Client: My target is a DUF5615 domain-containing protein from Lewinellaceae, possibly just one domain of it: MKFLVDTQLPFKLAVALRRMGFEASHTTDYKNGHLLDDEKIREIAIENQQVIITKDADFFNAYILFGAPPKVLYLTFGNISNKALLTYFQDHFEAIYDLFDADSEIIELSRAGYADRTLST

The starting design is a 93-residue minibinder: QKFSPKDREIAREWAKKLPKKSLKQLEKYIKKGEAAEVELEQKVAEAEANKDKEDFAFYKDAKSVLERQLKELKIFYEAAKANGGNAKALLNQ

Modelled complex:
């Protein structure tokens, strides 16, 4: 299972996920990746079978109307430090991974923990 | 059929995203979006009843986003319908 970290999230998040043993990339791993719009990011994720990790509501909107692919990890922390963000991933990401592996399509990760937000299954 | 300049712009942007969708596919998507709206209404009501302020705010915001997107999708659908069912034709206007 592959993950794509959105441009607005820190590159260090993709590094941390790889250190935990998961296959993860950041949009800046692609040539001119910082210039990719959400539609192109969705196209890349569909083609490469990647789960999008994002805080952007536009990916949530696309999921509601069109479902997976792509699957979405939707972050709803609001303002958060990089250190706190990485701690939430260290605490919850293995459980979130298991939910996606069990066919969950959209998971919310927030200050309250994670919630399965899958609508079309 | 007459569309405002803003509505034509909205329909054109959706045609870029969904250039190959038939009217029937768009109607199905509108119906699925409306069904999801009903579910979000129930989630909002449950969050309110449980006094879960964070879930209430999230579901209410999600519902607002869904309603806005459905409105635009309906504008796109009506524009495609007015052009003989050809969403791709909107890209040339």
């Amino acid at each position: 299972m592959k993950f794509l970290v959105d441009t607005q999230l820190p590159f260090k998040l993709a590094v941390a996920l790889r250190r935990m043993g998961f296959e993860a990339s950041h949009t800046t791993d692609y040539k001119n990746g910082h210039l990719l719009d959400d539609e192109k990011i969705r196209e890349i994720a569909i083609e490469n079978q990647q789960v999008i990790i994002t805080k952007d509501a536009d990916f949530f909107n696309a999921y509601i109307l069109f479902g997976a692919p792509p699957k979405v990890l939707y972050l709803t922390f609001g303002n958060i430090s990089n250190k706190a963000l990485l701690t939430y991933f260290q605490d919850h990401f293995e459980a979130i991974y298991d939910l996606f592996d069990a066919d969950s399509e959209i998971i919310e990760l927030s200050r309250a923990g994670y919630a399965d937000r899958t609508l079309s299954t | 059929q007459k569309f405002s300049p803003k509505d034509r712009e909205i329909a054109r942007e959706w045609a870029k995203k969904l250039p190959k969708k038939s009217l029937k596919q768009l109607e199905k998507y509108i119906k699925k979006g409306e069904a999801a709206e009903v579910e979000l209404e129930q989630k909002v009501a449950e969050a309110e009843a449980n006094k879960d302020k964070e879930d209430f705010a999230f579901y209410k915001d999600a519902k607002s986003v869904l309603e806005r997107q459905l409105k635009e999708l309906k504008i796109f659908y009506e524009a495609a319908k007015a052009n003989g069912g050809n969403a791709k034709a909107l890209l040339n206007q």

How does it sit on the target?

Consultant: The predictions give this helical binder no reliable placement, so we cannot say what any of its residues touch. All the structures and outcomes we discuss are computed, and none has been checked by experiment.

Client: What does Val65Ile do, in the binder's third helix?

Consultant: Val65 has no established partner, and predicted binding is essentially unchanged. Isoleucine adds a carbon while keeping valine's branching near the backbone, and the placement stays uncertain.

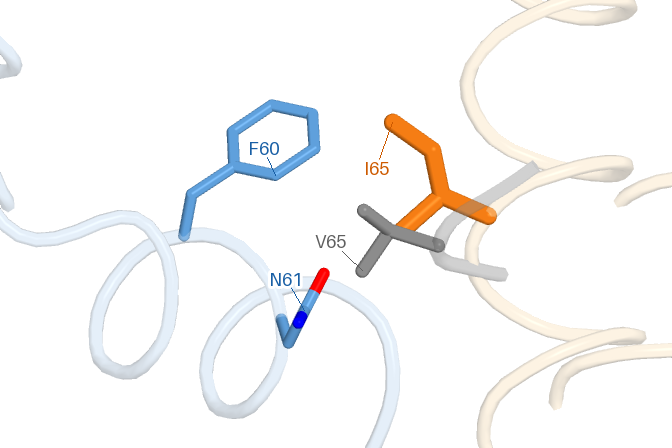
Val65Ile, with the old side chain in gray, the new one in orange, and target Phe60 and Asn61 in blue. The close-ups each come from a single predicted structure, whose polar contacts are dashed; the description keeps to bonds found in a majority of the models.

Client: And Val65Leu?

Consultant: Replacing the same valine with leucine leaves predicted binding about level. Moving the branch farther out along the side chain does not settle the binder either.

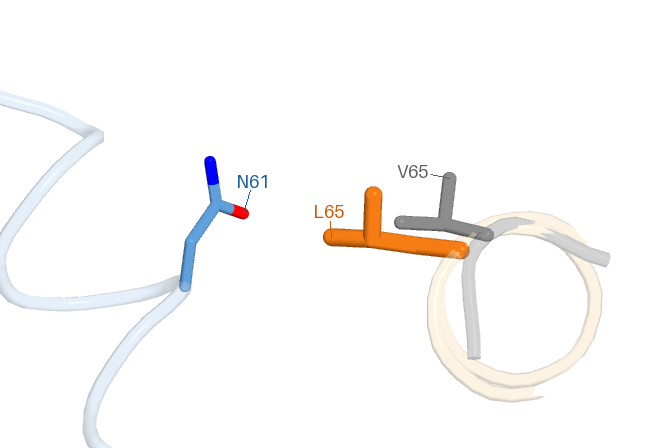
Val65Leu with target Asn61, the old binder laid onto the new pose.

Client: What about Glu39Phe, in the binder's second helix?

Consultant: The glutamate's contacts are unknown, and predicted binding hardly moves. Trading a negative charge for an aromatic ring is a big chemical change, yet no dependable interface appears.

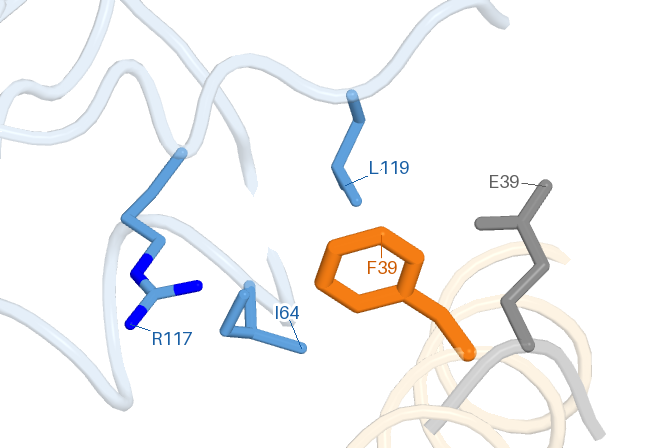
Binder Glu39Phe with target Ile64, Arg117 and Leu119.

Client: How does Lys17Arg fare, in the first helix?

Consultant: I cannot assign Lys17 a partner. Predicted binding is much the same with arginine, which keeps the positive charge and offers more hydrogen-bond donors, but leaves the pose unresolved.

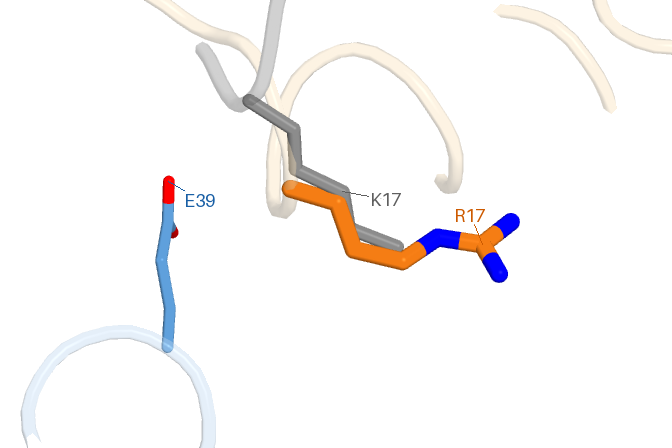
Lys17Arg with the target's Glu39.

Client: What happens with Leu18Phe, in the adjoining loop?

Consultant: Leu18 has no known contacts, and the substitution leaves predicted binding effectively unchanged. The new ring does rest against target Phe66. That aromatic contact is apparently too little by itself, and the substitution is not kept.

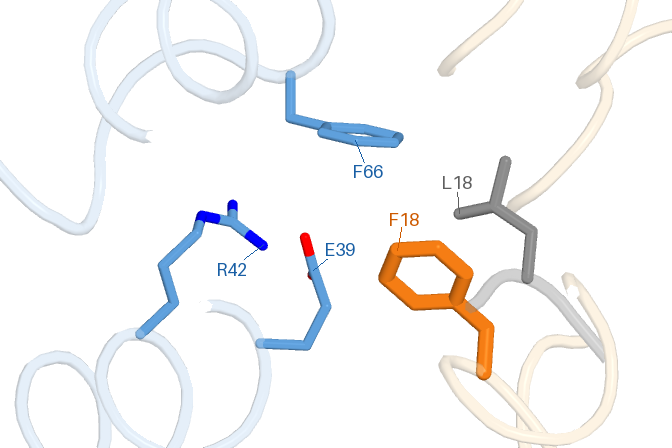
Leu18Phe with the target's Glu39, Arg42 and Phe66.

Client: Suppose the binder takes Glu39Ala?

Consultant: This trims the unplaced glutamate to a methyl group, with no real change in predicted binding. The alanine makes no consistent contact with the target.

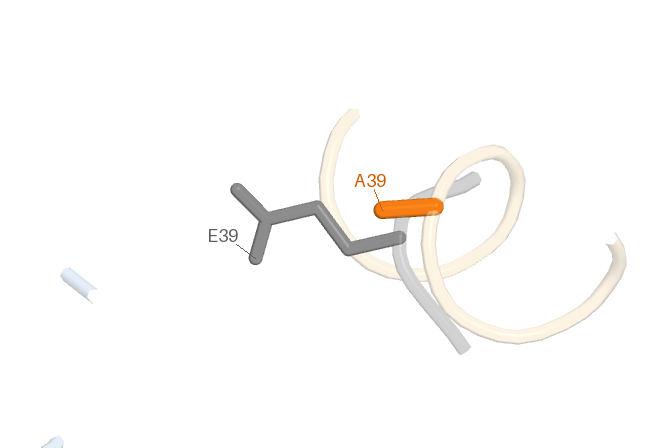
Binder Glu39Ala, with the old binder overlaid on the new pose and no target residue close enough to draw.

Client: And Glu27Arg, earlier in the second helix?

Consultant: What Glu27 touches is unclear. Predicted binding stays about where it was despite the charge reversal, and there is still no trustworthy pose to interpret.

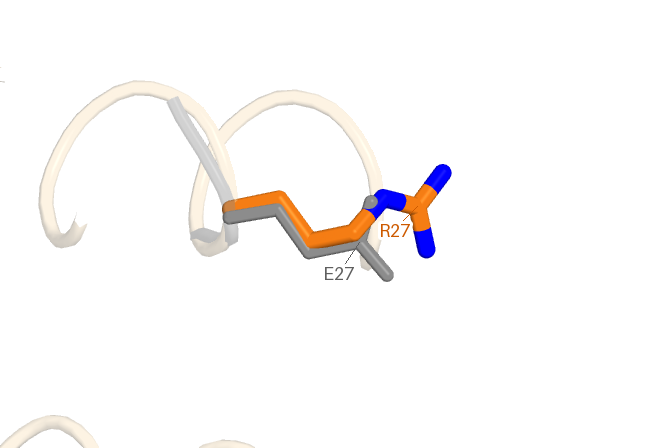
Glu27Arg, with the old binder superimposed on the new pose and no target residue in drawing range.

Client: What does Lys17His give?

Consultant: The lysine, with no identified partner, becomes a shorter, mostly neutral ring. Predicted binding is practically unchanged, and the binder's position remains in doubt.

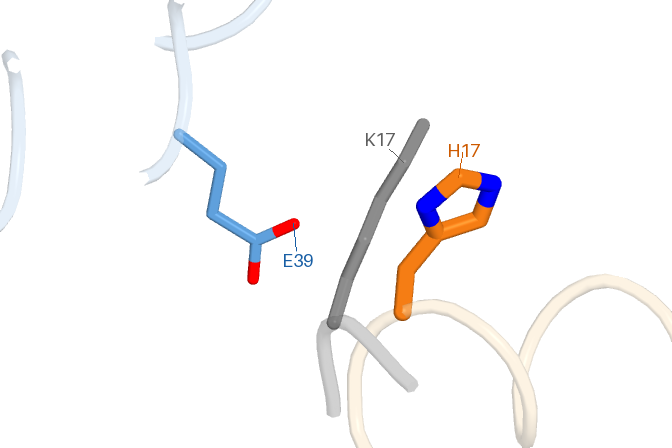
Lys17His with the target's Glu39.

Client: And a larger ring there, Lys17Tyr?

Consultant: Against the same lysine, tyrosine makes little difference to predicted binding and yields no firm pose. Since arginine, histidine and tyrosine all behave alike, this position is probably not what limits the starting design.

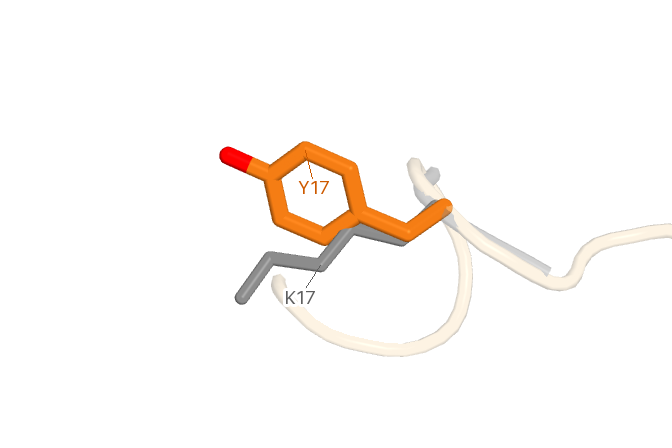
Lys17Tyr, with the old binder laid onto the new pose and no target residue near enough to show.

Client: How about Val44Ile, in the second helix?

Consultant: Val44 has no assignable contacts, and predicted binding holds roughly steady. The isoleucine finds no lasting partner on the target, which may be why its extra carbon adds nothing.

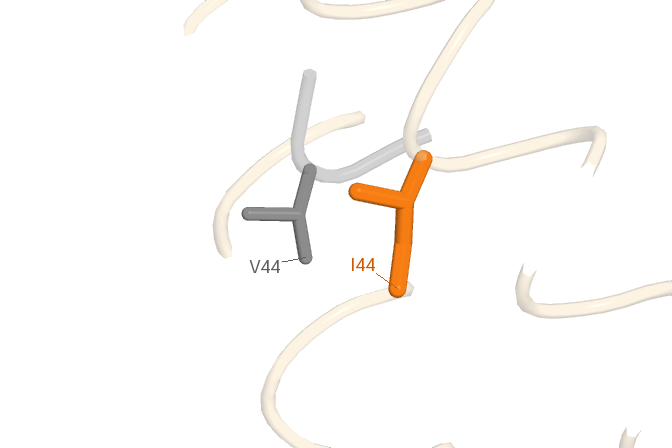
Val44Ile, with no target residue close enough to draw.

Client: What comes of Asp55Glu, in the third helix?

Consultant: The aspartate's partners are undetermined, and predicted binding is about the same. Glutamate carries the negative charge one carbon farther out, but the binder still lacks a definite placement.

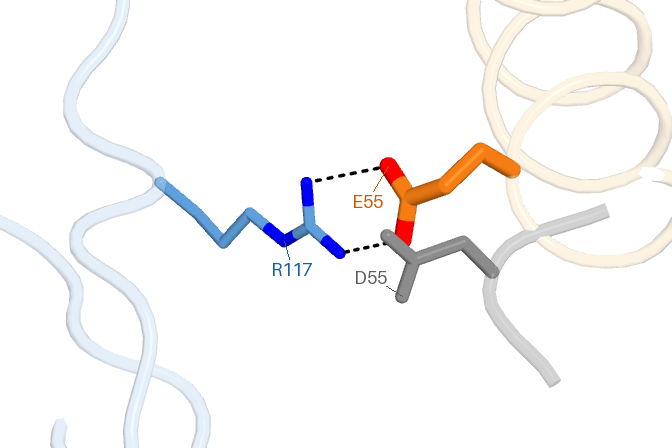
Asp55Glu with target Arg117.

Client: What if that charge is removed, with Asp55Ser?

Consultant: Exchanging the same aspartate for a small, neutral serine leaves predicted binding largely unchanged. The pose stays uncertain, so this says little about what the charge would do in a formed interface.

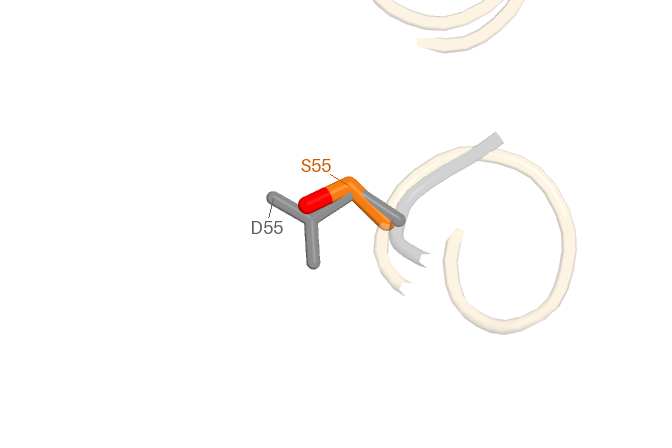
Asp55Ser, with the old binder overlaid on the new pose and no target residue in drawing range.

Client: And Phe58Asp, a turn along that helix?

Consultant: Phe58 has no reliable contacts in the starting design. Predicted binding is reduced, so the phenylalanine stays. Aspartate gives no clear pose and thus no contacts to explain the loss, though this position may need a hydrophobic side chain. Aspartate also tends to suit the middle of a helix poorly.

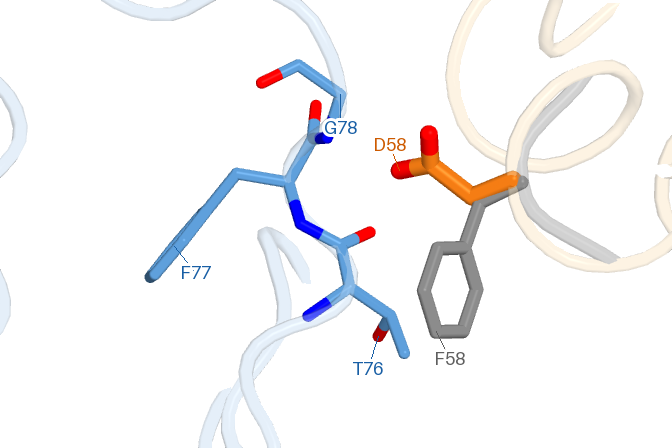
Phe58Asp with target Thr76, Phe77 and Gly78, the old binder laid onto the new pose.

Client: What does Leu66Met do, also in the third helix?

Consultant: Leu66 cannot be placed against the target, and predicted binding barely shifts. Methionine is similarly hydrophobic and more flexible, but the docking remains ambiguous.

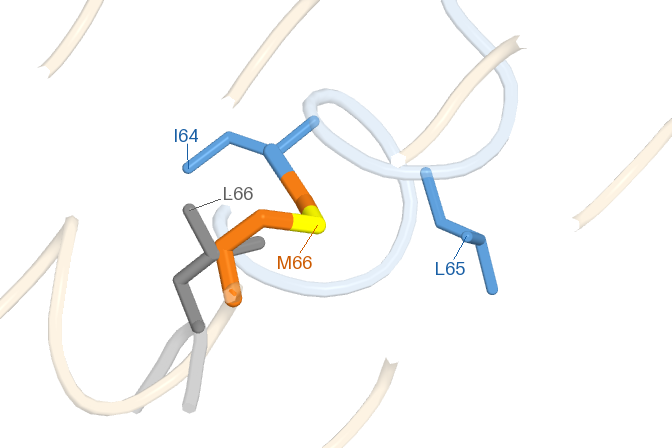
Leu66Met with target Ile64 and Leu65.

Client: And next door, Val65Met?

Consultant: The valine is again without a known partner, and predicted binding is virtually unchanged. Like isoleucine and leucine, methionine produces no settled pose, suggesting that more hydrophobic bulk here cannot anchor the binder alone.

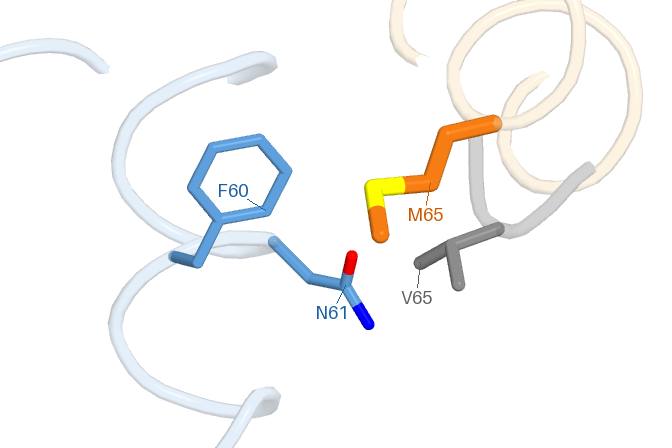
Val65Met with target Phe60 and Asn61.

Client: How does Glu54Ala fare, early in the third helix?

Consultant: Glu54 has no defined contacts, and there is no appreciable change in predicted binding. Alanine removes a charge and generally favors helices, but the placement is still unsure. The starting design remains the best design so far.

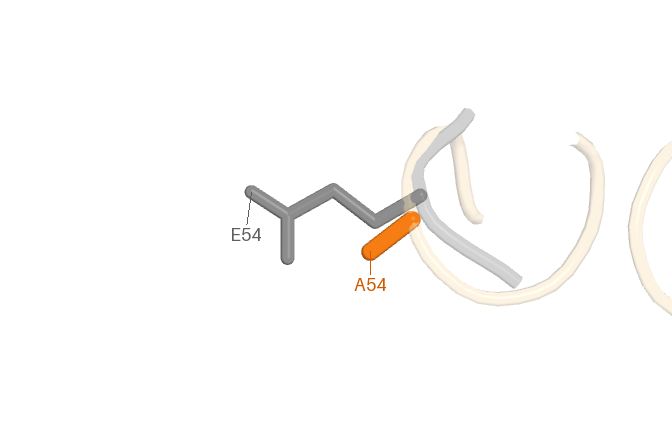
Glu54Ala, with the old binder superimposed on the new pose and no target residue near enough to show.

Client: What about Lys32Arg, in the second helix?

Consultant: Lys32 has no established partner. With arginine, predicted binding is greatly improved, and this becomes the best design so far.

The binder now has a defined pose. Arg32 hydrogen-bonds to the backbone of target Tyr63, Ile64 and Leu65, at the end of a helix, and lies against target Phe66 and Gly67. It also hydrogen-bonds to Thr121, the last residue of the target sequence, including to its backbone.

The likely reason is geometry. The C-terminal end of a helix exposes carbonyl oxygens that welcome a positively charged donor. Lysine has the charge, but concentrates its donors on one nitrogen. Arginine's flat guanidinium group spreads them out, which may let it cap the helix and reach Thr121 at once.

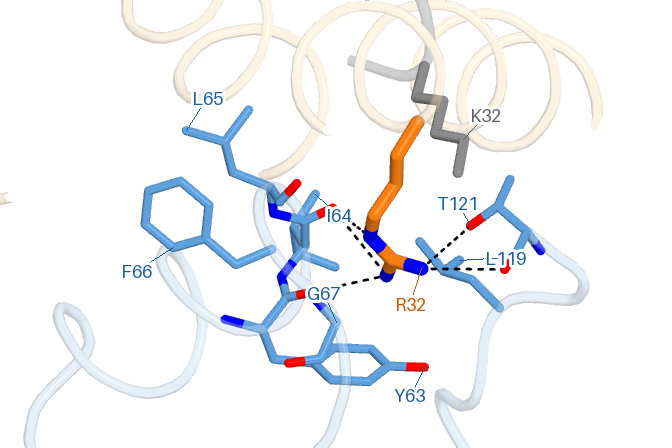
Lys32Arg with target Tyr63, Ile64, Leu65, Phe66, Gly67, Leu119 and Thr121.

Client: Keeping Arg32, what does Phe58Leu do?

Consultant: In the best design so far, Phe58 sits against target Phe60, Tyr74, Glu108 and Arg117. Leucine improves predicted binding, so it is carried forward too.

Leu58 keeps the contacts with target Phe60 and Arg117 and gives up Tyr74 and Glu108. Elsewhere, binder Leu40 now meets target Ile64, while binder Tyr59 stops packing against target Arg117, though it has a hydrogen bond to it. The smaller side chain may let the helices seat more comfortably. Unlike the aspartate tried in the starting design, it also remains a hydrophobic partner for target Phe60.

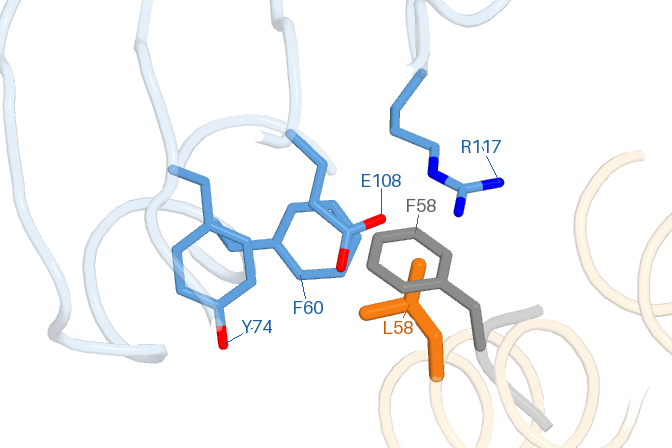
Phe58Leu with target Phe60, Tyr74, Glu108 and Arg117.

Client: And Asp55Glu on top of Lys32Arg + Phe58Leu?

Consultant: Here Asp55 forms a salt bridge with target Arg117. Predicted binding is essentially unchanged, so aspartate stays. Glutamate keeps the bridge and adds some packing against the same arginine, which suggests that either length serves for this charge pair.

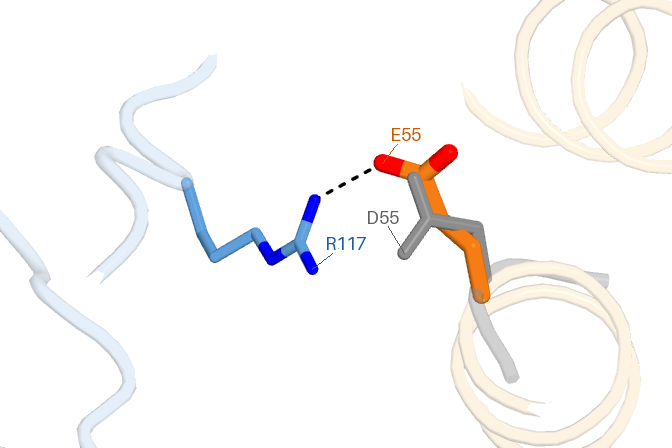
Asp55Glu with the target's Arg117.

Client: Which design is best overall?

Consultant: It is Lys32Arg + Phe58Leu, with a confidently modelled interface and predicted binding greatly improved over the start: QKFSPKDREIAREWAKKLPKKSLKQLEKYIKRGEAAEVELEQKVAEAEANKDKEDFALYKDAKSVLERQLKELKIFYEAAKANGGNAKALLNQ

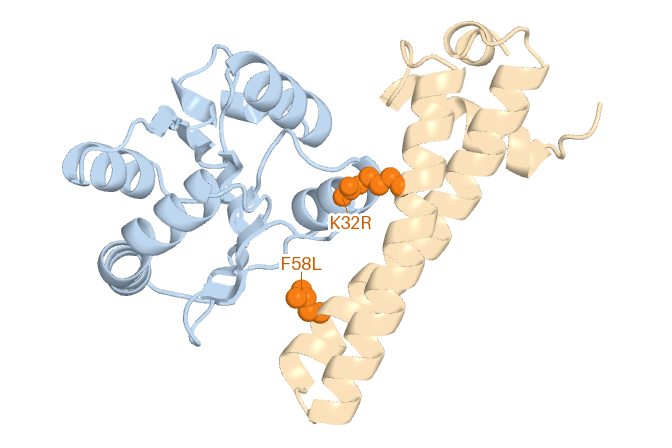
The whole final complex, with the target in pale blue, the binder in pale orange, and the Lys32Arg + Phe58Leu side chains as orange spheres.

Client: So what does this target want from a binder?

Consultant: Above all, the predictions favor arginine at binder position 32, bonding to the backbone of target residues 63 to 65 and to Thr121. At position 58 they favor a hydrophobic side chain against target Phe60 and Arg117, with leucine ahead of phenylalanine. At position 55, either acidic residue pairs with target Arg117.

The modelled interface also covers the target's helix with mostly nonpolar surface. Binder Trp14, Leu66, Gln69 and Leu73 gather around target Leu65, binder Leu18 and Tyr29 meet target Phe66, and binder Leu40 and Leu66 cover target Ile64. Binder Ala62 and Val65 touch target Phe60 and Asn61, respectively. Along the target's tail, binder Glu39 hydrogen-bonds to Ser120 and Thr121, while binder Lys43 and Ala35 rest on Leu119 and Thr121. None of these supporting residues is varied with Arg32 present, so their individual worth is uncertain.

The predictions argue against aspartate at 58 and against treating lysine as equivalent to arginine at 32. They also give no support to relying on extra hydrophobic bulk at binder positions 18, 39, 44 or 65 while that arginine anchor is missing.